# Side-chain requirements for a minibinder against a Rhodococcus anti-anti-sigma factor

The site on this Rhodococcus anti-anti-sigma factor poses a problem of mixed chemistry: a binder must cover nonpolar surface while accommodating charges of both signs. Target loops present acidic E48 and D50 near V51, R52 and F80, while its helices present basic R109, R113 and R116 alongside L114, A117 and A118.

Target sequence: MTATENIAVRTLPMRAGPPGAATRWAAGAQFCAQQISSALVRVGVGGEIDVRNAAALSEYSCTQLRSSPRVILDLSEVGFFGTPGLTVFDELDEVTRQNSARWALVCGRPVERLLRAADPEQRIPKHFSLESAMRSLSHAA

Starting binder sequence: PSPREKARIRRELRQIGLEVDEDYRRRPAEAEAAGELTEEVEDQLDNRYVALVRVVLEALAAV

Predicted starting complex, target first:
């Protein structure tokens, strides 16, 4: 089979980025960075985030935010988001304190559920669509 | 508690959080196997998970 890896990937929900986009696998999850515009990168995540891969997601996301002034962390397709994943949000916030970068979060049910426990004061704005997150990053604070 | 004791307590609380995470992953599969997985049961499992996670995170913040 001449394109075995391509055939195996075509049925994944939305984790495939544009042709040539970097994709990274980390123990039960996949990460993809997609350049939306010259100043905006989307980080897409599929699978499950837990202790096996939370640090890898943090590193991947923070690397994007150091290289682009705006990042959307799109967790809408994540099937499970465990407590180790909370460090990702703190690490991204730390990057924004070190420079003028900004980030926004797109949630699915697993992430929204965890944030009810972890962010009762709702300090992290929750978006439920890519468009809402993009709009939030288009206006200077 | 000393800084060393606080670090030990935090590690133990994080471990409890991992156990809560894993228990939650297992519960929907158990309900589905019993033919009892409904949206209402899923919401109850979600609410229980949120409550347990909140206790762990509040305890971590108090250390």
């Amino acid at each position: 089979m001449t394109a075995t890896e391509n055939i195996a990937v075509r049925t994944l929900p939305m984790r495939a980025g544009p042709p040539g986009a970097a994709t990274r696998w980390a123990a039960g999850a996949q990460f993809c960075a997609q350049q939306i515009s010259s100043a905006l990168v989307r980080v897409g995540v599929g699978g499950e985030i837990d202790v096996r891969n939370a640090a890898a997601l943090s590193e991947y996301s923070c690397t994007q935010l150091r290289s682009s002034p705006r990042v959307i962390l799109d967790l809408s397709e994540v099937g499970f988001f465990g407590t180790p994943g909370l460090t990702v949000f703190d690490e991204l916030d730390e990057v924004t304190r070190q420079n003028s970068a900004r980030w926004a979060l797109v949630c699915g049910r697993p992430v929204e559920r965890l944030l009810r426990a972890a962010d009762p004061e709702q300090r992290i704005p929750k978006h439920f669509s890519l468009e809402s997150a993009m709009r939030s990053l288009s206006h200077a604070a | 508690p000393s800084p060393r004791e606080k670090a030990r307590i935090r590690r133990e609380l994080r471990q409890i959080g991992l156990e809560v995470d894993e228990d939650y992953r297992r519960r929907p599969a158990e309900a589905e196997a019993a033919g009892e997985l409904t949206e209402e049961v899923e919401d109850q499992l979600d609410n229980r998970y949120v409550a347990l996670v909140r206790v762990v995170l509040e305890a971590l913040a108090a250390v």

The 63-residue binder met the site with two helices, the first mainly facing the loops and the target's T83 and P84, the second facing the arginine-rich surface. Each step applied one or two replacements to the best design so far. All structures and binding effects here are computed estimates that only experiments could confirm.

## The loop-facing helix and its neighbor

Step 1 replaced R with A at position 25, in the first helix, and predicted affinity decreased. The arginine had formed salt bridges with the target's E48 and D50 and rested against F80, despite the like charge of R52 nearby. Alanine kept no steady contact, presumably lacking both the reach and the charge.

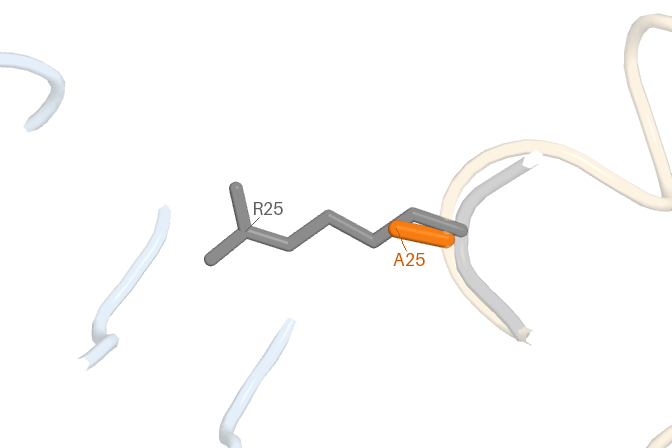
R to A at position 25, with the old binder overlaid on the new pose, the old side chain gray and the new one orange; target residues, blue in these close-ups, are too distant to appear. Only one of the repeated predictions is pictured each time, with dashes for its possible hydrogen bonds; a bond that most other predictions lack is treated as absent in the text.

Step 2 combined D to N at position 21 with R to Q at position 25. Predicted affinity was much lower. D21, also in the first helix, had lain against the target's F80, G82 and T83 and hydrogen-bonded to T83, including its backbone. The variant could not be placed reliably on the target. Neutral amides may be poor substitutes for these charged groups, but the two effects could not be separated.

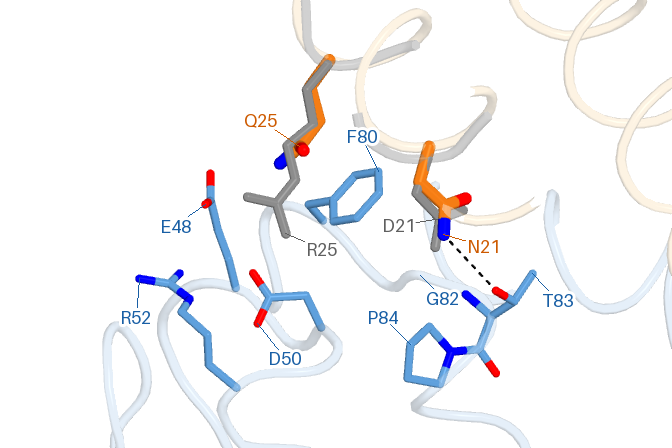
D to N at position 21 and R to Q at position 25, with target E48, D50, R52, F80, G82, T83 and P84.

In step 3, Y to V at position 49, in the second helix, was inferior by the score. The tyrosine had covered the target's R113 and L114, whereas valine made no lasting contact, probably being too short. Binder R54 gained a contact with target P120, but D21 and R25 lost some of their packing.

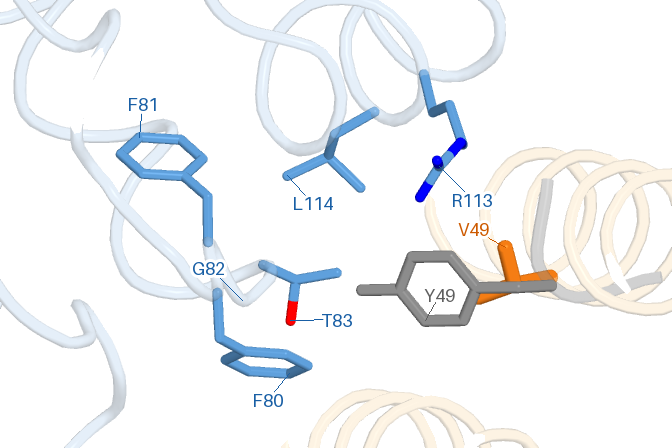
Y to V at position 49, with target F80, T83, R113 and L114.

Predicted affinity decreased sharply in step 4, with R to E at position 25. Glutamate still touched the target's F80, but the salt bridges disappeared and a negative charge now sat near E48, a likely source of repulsion.

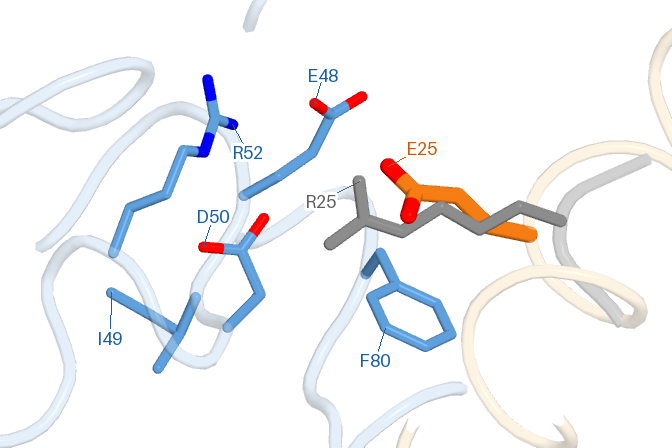
R to E at position 25, with target E48, D50, R52 and F80.

## Nonpolar patches and the acidic edge

Step 5, V to Y at position 50, gave a design far inferior by the score. This second-helix valine had nestled against the target's R113, R116 and A117. No dependable binding arrangement emerged with tyrosine, suggesting that the space was too tight for an aromatic ring.

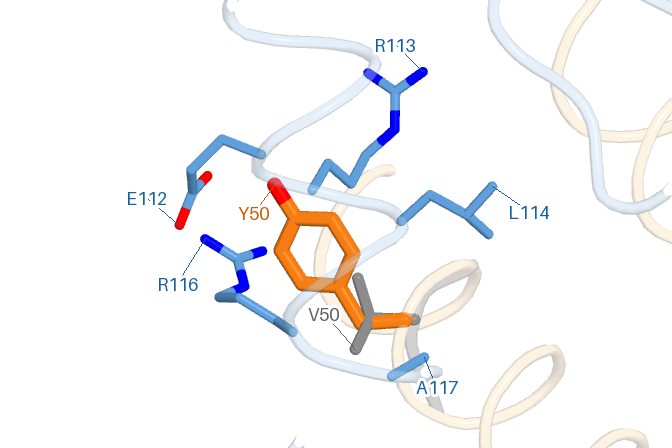
V to Y at position 50, overlaid on the earlier design's pose, with target R113, L114, R116 and A117.

Step 6 paired L to M at position 18 with V to D at position 53, and predicted affinity decreased greatly. In the first helix, L18 had covered the target's V51 and P84; in the second, V53 had touched T83, L114 and A117. The variant's placement was uncertain. Burying a carboxylate against mostly nonpolar surface is a plausible cause, although methionine may have contributed.

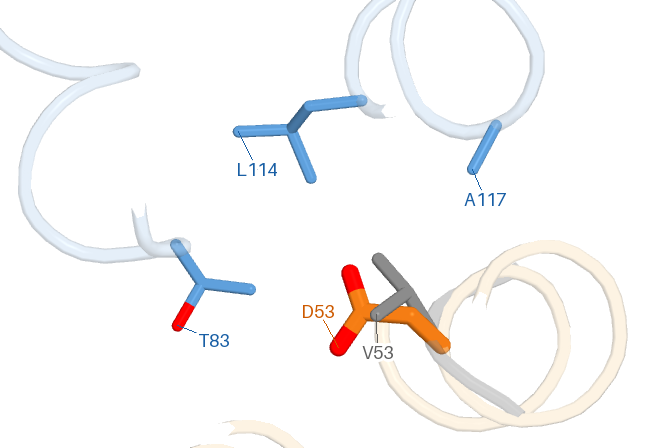
V to D at position 53, overlaid on the earlier design's pose, with target T83, L114 and A117.

With R to Y at position 25 in step 7, predicted affinity was far lower. Tyrosine lay against the target's E48 and F80 and hydrogen-bonded to E48. A neutral hydrogen bond apparently could not stand in for the arginine's salt bridges.

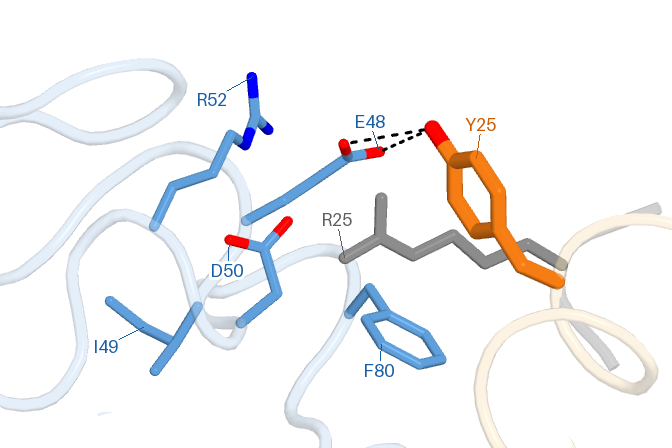
R to Y at position 25, with target E48, D50, R52 and F80.

Step 8 introduced G to D at position 17 and L to V at position 18; the pair was greatly inferior by the score. Glycine had only grazed the target's T83, and the new aspartate contacted and hydrogen-bonded to it. However, binder D21 lost a hydrogen bond to T83 and its packing against G82 and T83, while V18 no longer reached V51 and P84. Competition for T83, the shorter side chain at 18, or both could have been responsible.

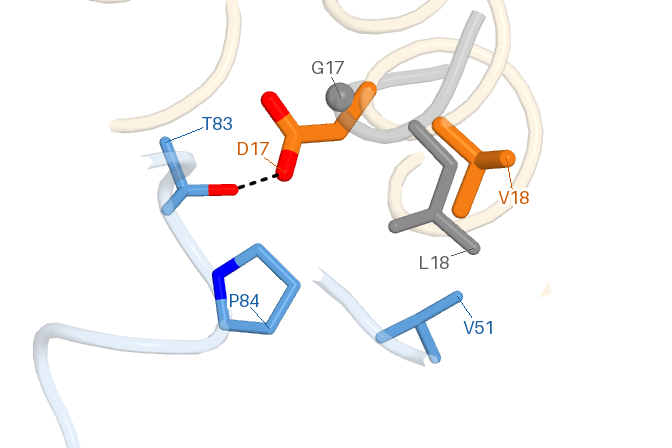
G to D at position 17 and L to V at position 18, with target V51, T83 and P84.

In step 9, L to K at position 18 caused a large decrease in predicted affinity. No reliable complex was obtained. The target's V51 and P84, which leucine had covered, offer nothing to compensate a charged amine for leaving water, which probably explains the loss.

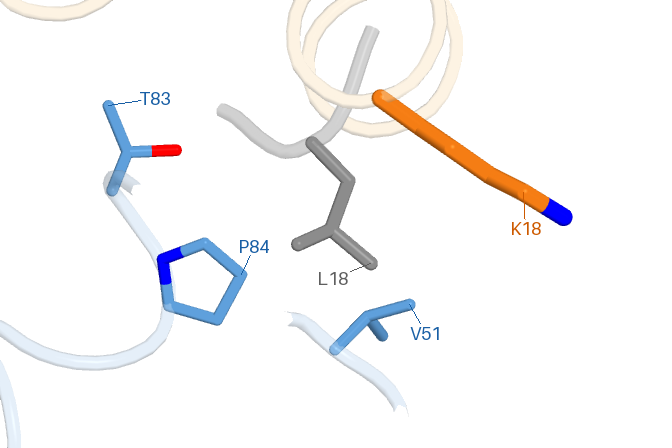
L to K at position 18, with target V51, T83 and P84.

Step 10 tested R to M at position 25, and predicted affinity was again much lower. Methionine preserved the contact with the target's F80 but could not pair with E48 or D50, and binder D43 lost its salt bridge to target R109. All the replacements at 25 had removed the positive charge, making that the likeliest common cause. The contacts did not explain why methionine and tyrosine fared worse than alanine.

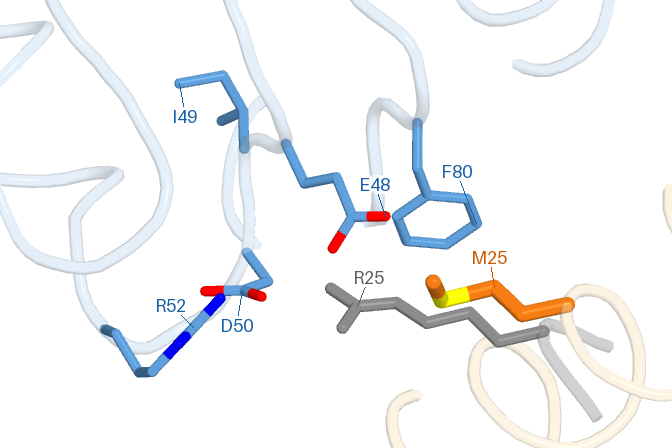
R to M at position 25, with target E48, D50, R52 and F80.

## The surfaces around target A117 and P84

Step 11 replaced R with F at position 54, in the second helix, and predicted affinity increased. Arginine had touched the target's A117 and hydrogen-bonded to the backbone of R116; phenylalanine kept only the A117 contact. Removing a positive charge near the target's arginines may have helped, but no new contact accounted for the gain. This variant became the best design so far.

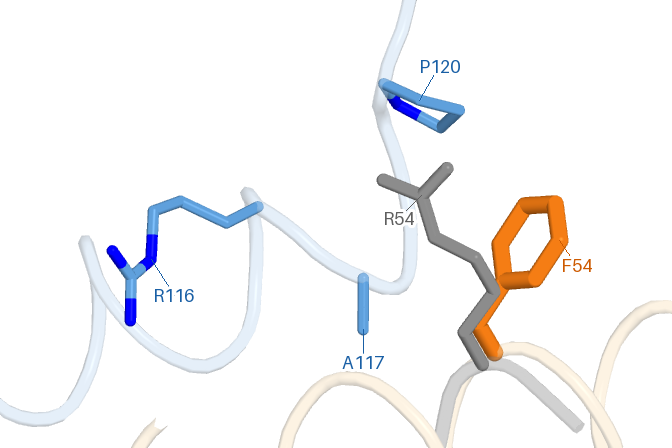
R to F at position 54, with target R116, A117 and P120.

Step 12 added L to I at position 18 and V to P at position 55, giving a design superior by the score. Like leucine, isoleucine covered the target's V51 and P84. Position 55 had no steady target contact before or after. Elsewhere, binder E39 formed a salt bridge with target R109, E42 settled against R109, and L57 reached A117, while Y24 lost contact with F80 and V53 with L114. Proline tends to bend a helix and may have adjusted the second one, but neither replacement was tested alone. Both were carried forward with F54.

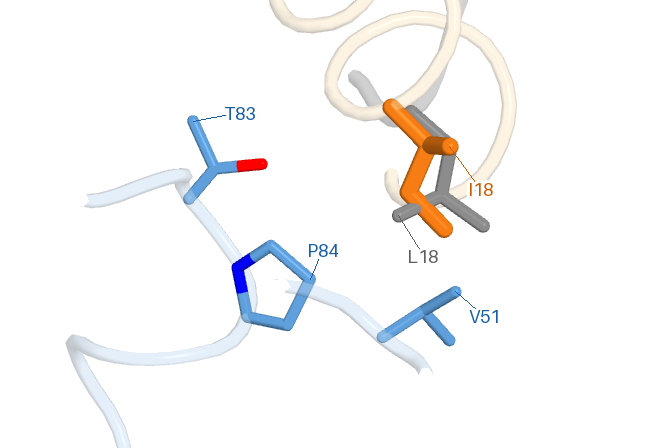
L to I at position 18, with target V51, T83 and P84.

Predicted affinity was much lower after step 13, which combined I to A at position 18 with A to G at position 33. Alanine at 18 left the target's V51 and P84 uncovered and only brushed T83. Binder E39 and E42 lost their contacts with target R109, and V50 lost R116. Position 33 had no steady contact in either form, but glycine could have loosened the first helix, so the lost packing may not have been the only cause.

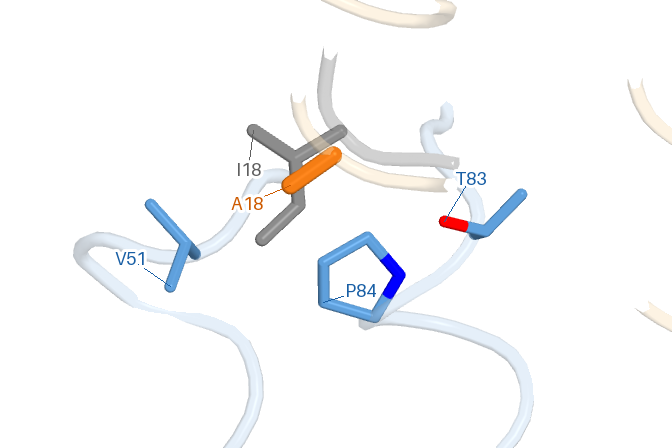
I to A at position 18, with target V51, T83 and P84.

## The region around target T83 and the binder's helices

Step 14 made two replacements, I to K at position 18 and D to E at position 21, and predicted affinity decreased steeply. Lysine found no steady partner. Glutamate lost the hydrogen bonds to the target's T83 and lay against F80 and the like-charged D50. The binder shifted, and a new salt bridge from its E42 to target R113 evidently did not compensate. Lysine had already been unfavorable alone, so glutamate's share was unclear.

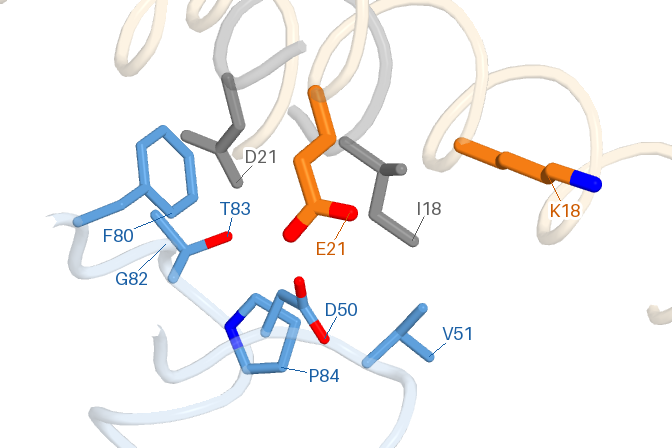
I to K at position 18 and D to E at position 21, with target D50, V51, F80, G82, T83 and P84.

In step 15, D to E at position 21 with L to V at position 57 was far inferior by the score. Glutamate again made no hydrogen bond to the target's T83 and only skimmed F80, G82 and P84, suggesting that its extra methylene misplaced the carboxylate. In the second helix, L57 had covered the target's L86, A117 and A118, whereas valine merely grazed T83. Either loss could have mattered.

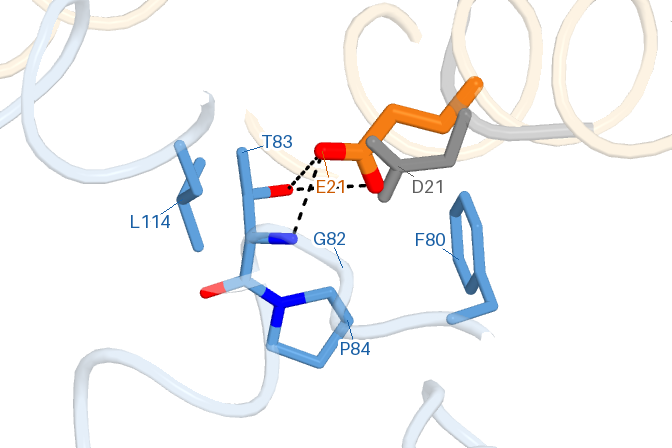
D to E at position 21, with target F80, G82, T83, P84 and L114.

Step 16 combined P to V at position 28 with F to R at position 54. Predicted affinity was higher, and both replacements were kept. Position 28 had no steady target contact with either residue. The restored R54 touched the target's A117, as phenylalanine had, without recovering its earlier hydrogen bond. Binder Y24 regained target F80, while R25 stopped packing against D50 and V53 lost T83 and A117. These contacts did not explain the gain. Removing proline may have steadied the first helix, but with the replacements untested separately here, the step did not establish that arginine was preferable at 54.

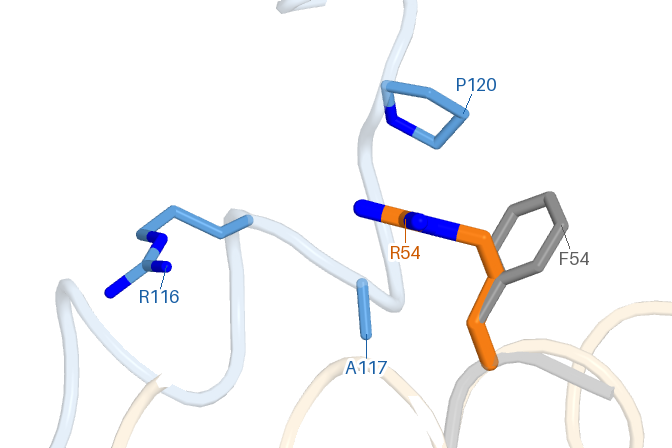
F to R at position 54, with target R116, A117 and P120.

## The resulting interface

The step 16 design was the best overall, with a confidently modelled interface and much higher predicted affinity than the start. Its net replacements were L to I at position 18, P to V at position 28 and V to P at position 55.

Final binder sequence: PSPREKARIRRELRQIGIEVDEDYRRRVAEAEAAGELTEEVEDQLDNRYVALVRPVLEALAAV

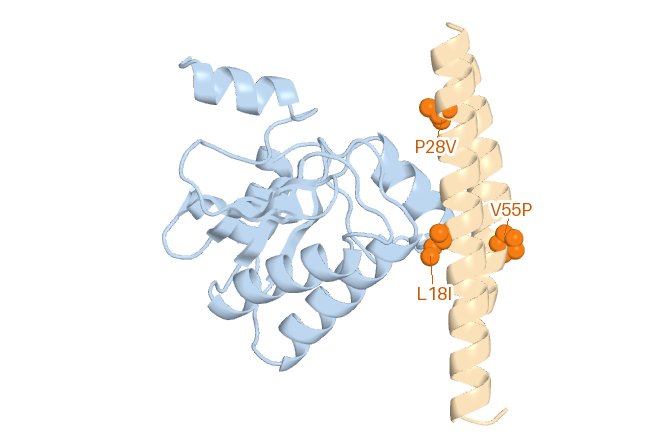
The whole final complex, with the target pale blue, the binder pale orange and side chains that differ from the start as orange spheres.

On the binder's first helix, the predictions favored a branched nonpolar residue, isoleucine or leucine, at 18 against target V51 and P84; aspartate at 21 to hydrogen-bond with T83; and arginine at 25 to pair with E48 and D50. On the second, they favored tyrosine at 49 over target R113 and L114, compact valine at 50, and probably leucine at 57 against L86, A117 and A118. Position 54 accepted arginine or phenylalanine.

Other modelled contacts were not tested directly. Binder Y24 lay against target F80 and hydrogen-bonded to R113, and N47 hydrogen-bonded to R116. Binder E39, E42, D43 and D46 formed salt bridges with R109, with D46 also pairing with R113.

The predictions argued against removing the positive charge at 25, placing lysine at 18, shrinking 49 to valine or enlarging 50 to tyrosine. Less certainly, because the evidence came from paired replacements, they also disfavored shorter side chains at 18 or 57, asparagine or glutamate at 21, and aspartate at 17 or 53.